# Changing a minibinder against a Lipase_GDSL domain-containing protein

The target is a Lipase_GDSL domain-containing protein from Rhabditida.

Target sequence: MQCHYIKIIRLMIQSISQFTSNKVNIIGISMGSPIARKAIMGGNCVDTGDQLGSPLTDLIQTFVGVAGANWGSFLCIIPIGSCNLINGMACGSKFLNDINSRQKYEGTFIYTIFSTGDDKVGYQVCGRLASSINGENQSCPAGLNHDQVIFNTATMQYNLITYGHPQDP

Starting binder: MKEKKQKKMAKQVYDDLSKEDKKEIKKIIKENKDDKEEAQHKIVLFLLPHIFRVLVKHGDEFDSPEEFNEFLKNMKKDIDVDEFLKD

Structure prediction before any mutation:
């Protein structure tokens, strides 16, 4: 997750909030969950050291992580490429340690949706529930694979950002 | 970002729109025919993903969110809804 993309996501959050005169909602899917969390948290980029700025927490109403790789992916055995130890999804990478060093910063309401059946991120990795976020309200439908978590919960995702609590899909 | 570059970026956003994108803009105009400013506002909101795609693709950065918001406001003001209704 390169610093350049984190800066652009911060620009999007700040600009959309200002342009609409509203807080924003965020749905972070798969690797998009840890990326968006870093954009909200701010601080410094783990790869370049660049300053991002203060947290954007006050601009976020609801954050929903959907099948997020928040603690890593069980497919990340070798720490190269997207699994690297700096800004990748390897267990204990600098990026993952950074975003998980603080909690409750992702928005006023923090939700996760994930499943025991996730075949890409996995259910438990690196000693954690891979898709969990500290301070979350969790929804864990059983037996869904990665794509099913994402696409079969669209109504739940909408209801969480609209009403702030889960409803039937 | 210089004004000349911002105008070039805006042009690229419009040049990259598909037939389907232009049809959606015409729908927004029709649905808001009694409020031109609301139509322009909704058109800018529709364009945001396209604007960010162009920004990411070309690696350009605004200096601040305030500068980017001014760019959005200028794009809103420059939308000629009558021009979009011409085929």
């Amino acid at each position: 997750m390169q610093c350049h993309y984190i800066k652009i996501i911060r620009l999007m959050i700040q600009s959309i909030s200002q342009f609409t005169s509203n807080k924003v909602n965020i749905i972070g899917i798969s690797m998009g969950s840890p990326i968006a969390r870093k954009a909200i948290m701010g601080g410094n980029c783990v790869d370049t050291g660049d300053q991002l700025g203060s947290p954007l927490t006050d601009l976020i109403q609801t954050f929903v992580g959907v099948a997020g790789a928040n603690w890593g992916s069980f497919l990340c055995i070798i720490p190269i490429g997207s699994c690297n130890l700096i800004n990748g999804m390897a267990c204990g990478s600098k990026f993952l340690n950074d975003i998980n060093s603080r909690q409750k910063y992702e928005g006023t309401f923090i939700y996760t949706i994930f499943s025991t059946g996730d075949d890409k991120v996995g259910y438990q990795v690196c000693g954690r529930l891979a898709s969990s976020i500290n301070g979350e309200n969790q929804s864990c439908p059983a037996g869904l694979n990665h794509d099913q978590v994402i696409f079969n919960t669209a109504t739940m995702q909408y209801n969480l950002i609209t009403y702030g609590h889960p409803q039937d899909p | 970002m210089k004004e000349k570059k911002q105008k070039k970026m805006a042009k690229q956003v419009y040049d990259d729109l598909s037939k389907e994108d232009k049809k959606e803009i015409k729908k927004i105009i029709k649905e808001n025919k009694d409020d031109k400013e609301e139509a322009q506002h909704k058109i800018v909101l529709f364009l945001l993903p396209h604007i960010f795609r162009v920004l990411v693709k070309h690696g350009d950065e605004f200096d601040s969110p305030e500068e980017f918001n001014e760019f959005l406001k200028n794009m809103k003001k420059d939308i000629d809804v009558d021009e979009f209704l011409k085929d």

All structures and binding outcomes here are computed predictions, and none has been tested by experiment.

## Round 1: F52L, S64K and L72I

Binder F52 rests against target M12, S64 grazes target L11, and L72 meets target F19. What happens with F52L, S64K and L72I together?

The variant is predicted to bind more weakly than the starting design. The new side chains keep the same partners, but binder E61 loses its hydrogen bond to target H4. Leucine may cover M12 less fully than a ring, though this round cannot separate the changes.

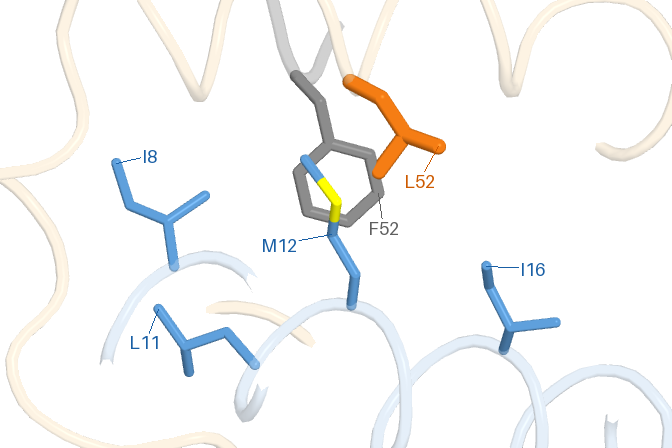
F52L near target I8, L11, M12 and I16, with the old side chain gray, the new one orange and target residues blue. Only one of the repeated predictions is pictured each time, with dashes for its possible hydrogen bonds; the discussion ignores those that don't recur across predictions.

## Round 2: L48K, P65R and E66S

Binder L48 touches target I16, P65 sits against target L11 and Q14, and E66 brushes target Q18. How do L48K, P65R and E66S fare?

Predicted binding is far weaker than at the start, and the binder cannot be placed reliably. Positive charges beside the nonpolar I16 and L11 are a plausible cause.

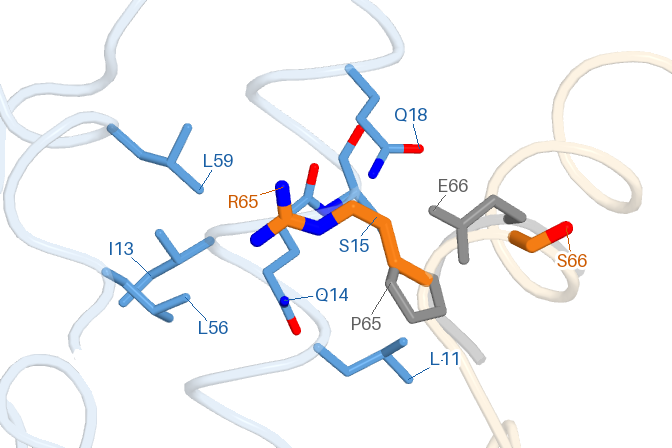
P65R and E66S overlaid on the earlier pose, near target L11, Q14, S15 and Q18.

## Round 3: P65R, F68V and N69E

Along the binder's fourth helix, P65 meets target L11 and Q14, F68 meets target L11 and S15, and N69 touches S15 and hydrogen-bonds to target Q18. What do P65R, F68V and N69E do?

This design is predicted to bind more weakly than the start. With no dependable pose, contacts cannot explain why, but valine may leave a gap and the new charges may be costly to bury.

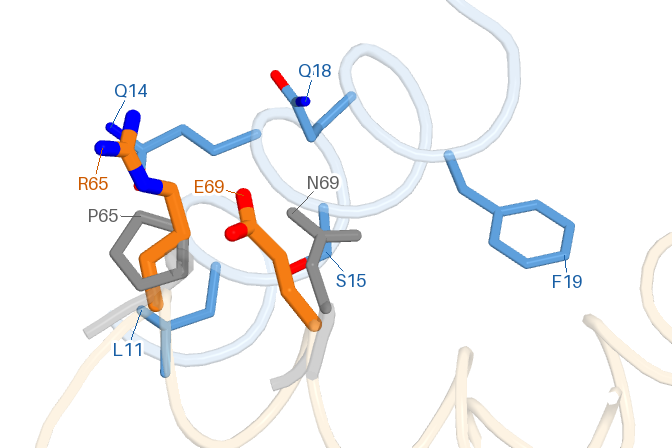
N69E and P65R with target L11, Q14, S15, Q18 and F19.

## Round 4: L72I

Binder L72 lies against target F19. Does L72I alone make a difference?

It does: the binder is predicted to bind more weakly. I72 still touches F19, so the contacts offer no explanation. Isoleucine branches closer to the backbone, which may suit this helix less well.

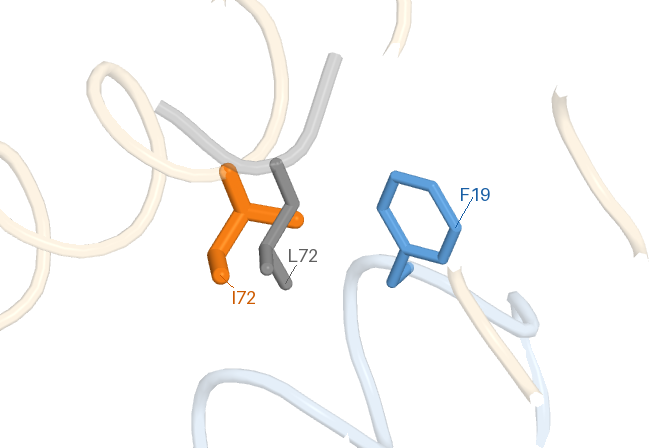
L72I beside target F19.

## Round 5: L55Q

L55, in the binder's third helix, has no consistent contact with the target. What follows from L55Q?

Weaker binding is predicted, with an uncertain pose, and the start remains the best design so far. Leucine may help maintain a nonpolar surface that glutamine's amide disrupts.

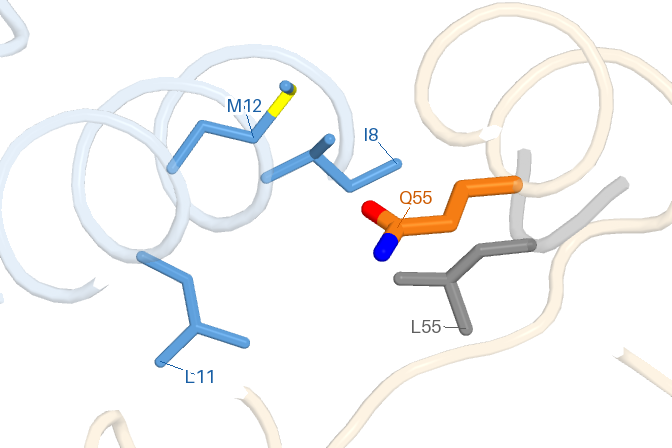
L55Q near target I8, L11 and M12.

## Round 6: N69L

Binder N69 touches target S15 and Q18, hydrogen-bonding to the latter. How does N69L, a swap from polar to nonpolar, turn out?

The variant is predicted to bind far more tightly and becomes the best design so far. L69 lies against target Q18 and F19. Binder L55 and F68 now reach target M12, and target H4 hydrogen-bonds to the backbone of binder V56 instead of to E61. These distant shifts suggest that the whole binder settles into a better position.

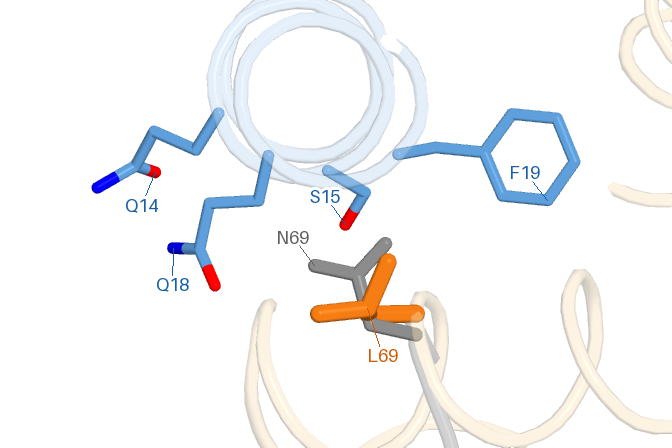
N69L with target Q14, S15, Q18 and F19.

## Round 7: P65A

With N69L carried forward, binder P65 touches target L11 and Q14, and its backbone hydrogen-bonds to target S15. What is the effect of P65A?

The alanine version is predicted to bind more weakly. It keeps Q14 and the S15 bond but loses L11. Elsewhere, binder L45 leaves target T20, L55 leaves target M12, and V56 loses its bond to target H4. Proline's rigid ring probably both covers L11 and steadies the start of its helix.

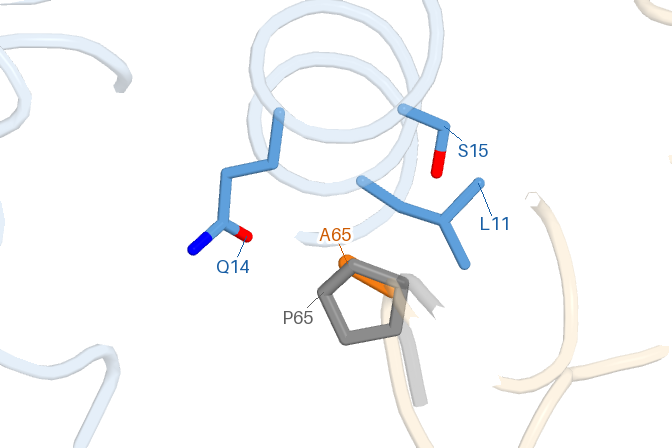
P65A beside target L11, Q14 and S15.

## Round 8: L55F, P65I and K76A

Binder L55 now meets target I8 and M12, P65 meets target L11 and Q14, and K76 lies against target F19. Where do L55F, P65I and K76A lead?

They lead to much weaker predicted binding. I65 retains L11 and Q14 but loses the backbone bond to target S15, F55 only grazes I8, and A76 makes no lasting contact. Binder E61 gains a hydrogen bond to target H4 and a salt bridge to target K7, while V56 loses its H4 bond and F68 leaves M12. The new polar links apparently cannot replace the lost packing.

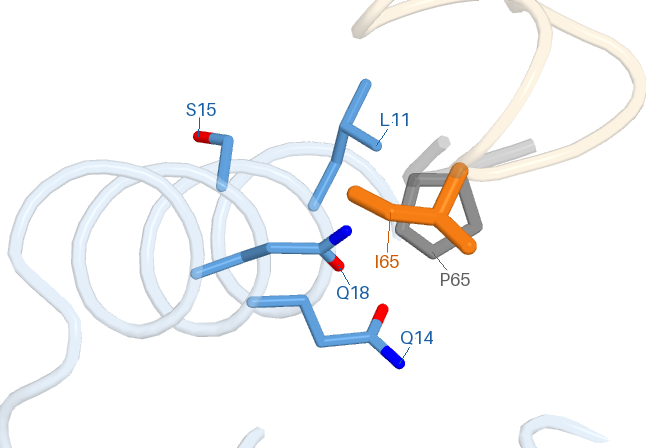
P65I with target L11, Q14, S15 and Q18.

## Round 9: L45E, F52H and L55A

Binder L45 contacts target F19 and T20, while F52 and L55 share target I8 and M12. What comes of L45E, F52H and L55A?

The design is predicted to bind far more weakly. E45 keeps only T20, H52 keeps only M12, and A55 scarcely reaches M12. The bond from binder V56 to target H4 also goes. More polar or smaller side chains likely erode the third helix's hydrophobic face.

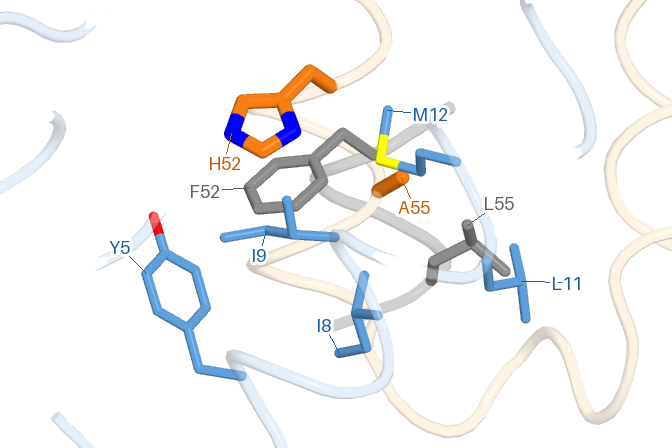
F52H and L55A near target Y5, I8, I9, L11 and M12.

## Round 10: F68L, L69N and L72M

Binder F68 touches target L11, M12 and S15, L69 touches target Q18 and F19, and L72 also meets F19. How do F68L, L69N and L72M compare with the best design so far?

Together they are predicted to bind more tightly, and all are carried forward. L68 keeps L11 and S15, M72 spans S15 and F19, and the restored N69 keeps leucine's partners while hydrogen-bonding to the F19 backbone. Binder F52 gains target I9, and E66 hydrogen-bonds to Q18. Binder P65 trades its S15 bond for packing, and L45 leaves target T20.

Leucine at 69 is therefore not essential. Flexible methionine and a smaller residue at 68 may let asparagine sit differently, but no single change can take the credit.

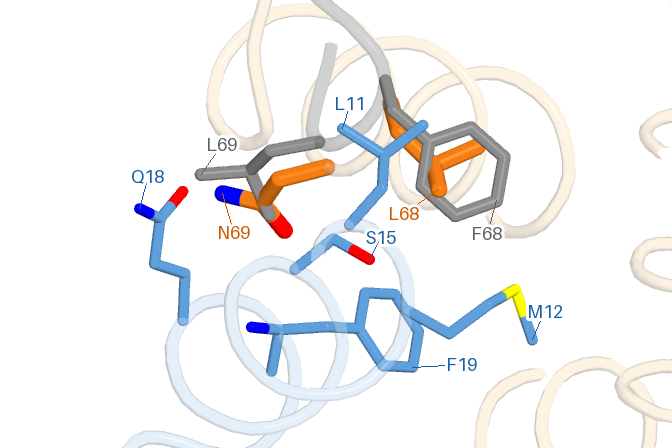
F68L and L69N with target L11, M12, S15, Q18 and F19.

## Round 11: I51N

Binder I51 makes only glancing contact with target M12. What does I51N do?

Predicted binding becomes far weaker, and no reliable pose emerges. So slight a contact hardly explains this. Isoleucine may instead support the binder's own fold.

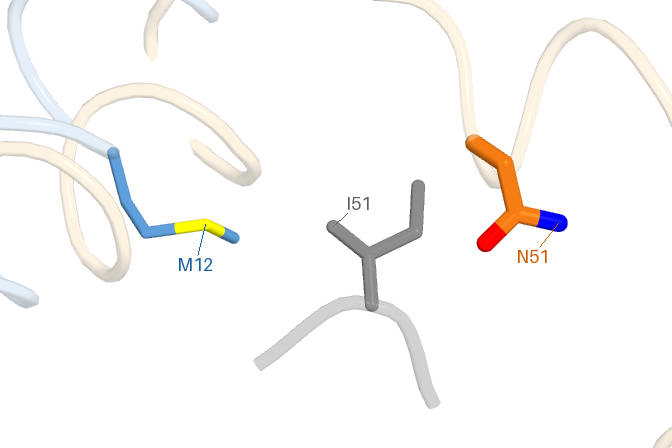
I51N overlaid on the earlier pose, beside target M12.

## Round 12: G59S, K73P and K76A

G59, in a binder loop, skims target H4, while K73 and K76 both lean on target F19. What happens with G59S, K73P and K76A?

This variant is predicted to bind much more weakly. S59 reaches target I8, but P73 hardly meets F19 and A76 loses it. Contacts around target S15 and Q18 rearrange, binder L48 leaves target M12, and V56 loses its H4 bond. Proline probably distorts the fourth helix, and removing the lysines' long carbon chains may uncover F19.

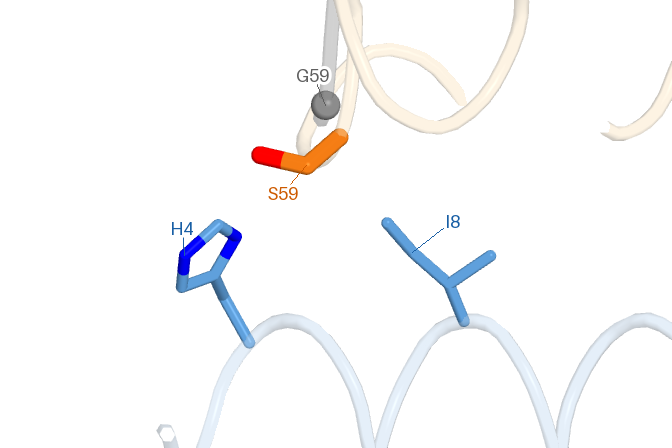
G59S near target H4 and I8.

## Round 13: V56Y, G59Q and P65M

Binder V56 touches target Y5 and I8 and bonds through its backbone to target H4, which G59 skims. Binder P65 meets target L11, Q14 and S15. How do V56Y, G59Q and P65M fare?

Far weaker binding is predicted, without a trustworthy pose. The larger side chains may crowd the target, or the loop region may need glycine's freedom and proline's rigidity.

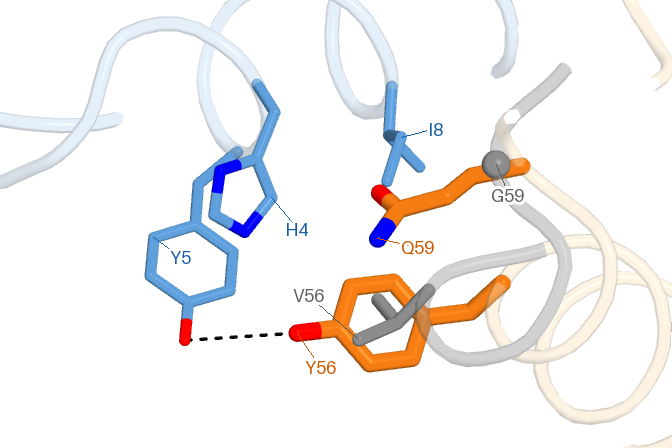
V56Y and G59Q with target H4, Y5 and I8.

## Round 14: I51M, L55F and S64W

Binder I51 brushes target M12, L55 rests on target I8 and M12, and S64 grazes target L11. What results from I51M, L55F and S64W?

The combination is predicted to bind far more weakly, and its placement is uncertain. Added aromatic bulk could hold the helices apart, though no change is isolated.

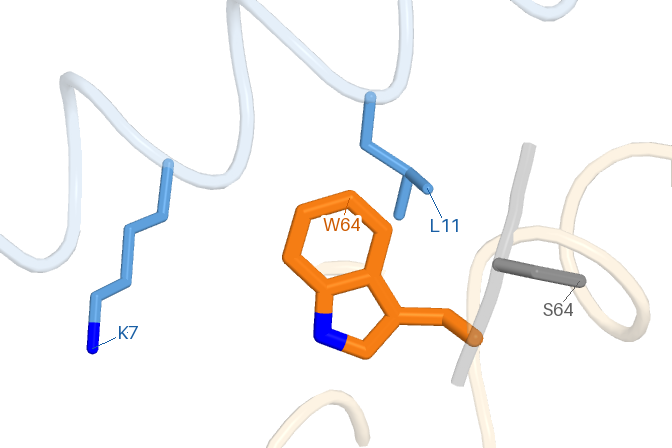
S64W overlaid on the earlier pose, near target K7 and L11.

## Round 15: L55M

Binder L55 sits against target I8 and M12. What about L55M?

Predicted binding is about the same, so leucine stays. M55 keeps I8 but not M12, and binder V56 loses its bond to target H4. Given the glutamine result, this position seems to suit a medium-sized nonpolar side chain.

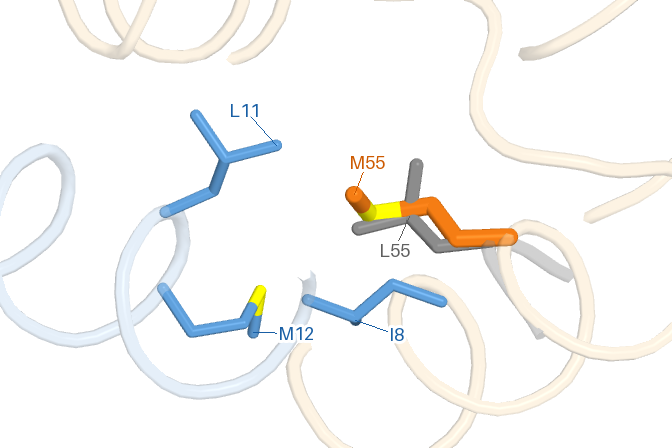
L55M beside target I8, L11 and M12.

## Round 16: N69S

Binder N69 touches target Q18 and F19 and hydrogen-bonds to the F19 backbone. How does N69S compare?

Predicted binding is essentially unchanged, and asparagine is kept. S69 touches target S15 and Q18 and preserves the backbone bond, suggesting that a hydroxyl can stand in for the amide.

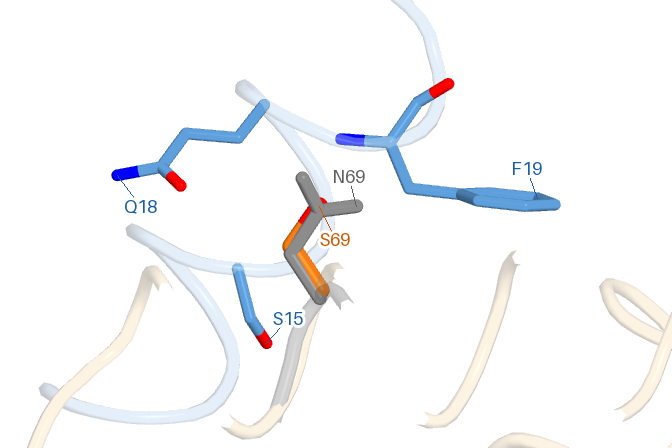
N69S with target S15, Q18 and F19.

## What this target wants from a binder

The best design overall comes from round 10. It differs from the start only by F68L and L72M and is predicted to bind far more tightly.

Final binder: MKEKKQKKMAKQVYDDLSKEDKKEIKKIIKENKDDKEEAQHKIVLFLLPHIFRVLVKHGDEFDSPEELNEFMKNMKKDIDVDEFLKD

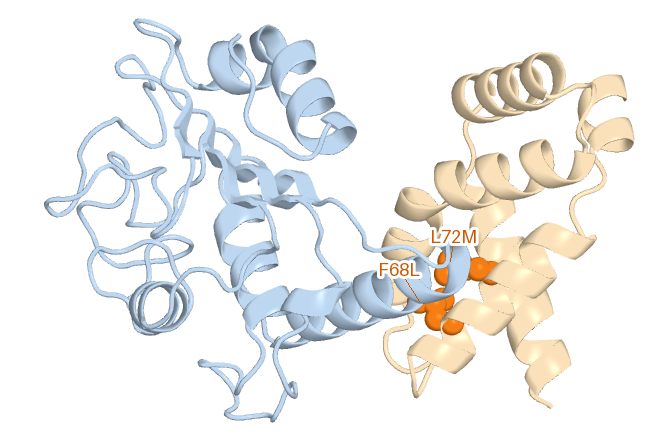
The final complex, with the target pale blue, the binder pale orange and side chains that differ from the start as orange spheres.

The predictions favor a largely nonpolar face laid along the target's helical stretch from H4 to T20. On the binder's third helix, L48, F52, L55 and V56 cover target Y5, I8, I9, M12 and I16, with methionine tolerated at 55. Target F19 is surrounded by binder H41, V44, L45, N69, M72, K73 and K76.

On the fourth helix, they favor proline at 65 against target L11, and leucine at 68 together with methionine at 72. Position 69 appears to depend on its neighbours: leucine beats asparagine alongside F68 and L72, while asparagine or serine, bonded to the target backbone, serves alongside L68 and M72.

The predictions disfavor polar residues at 51 and 55, alanine at 65 and isoleucine at 72. Less certainly, because these changes come in groups, they also disfavor new charges on the nonpolar face, bulky residues around the loop and proline in the middle of the fourth helix.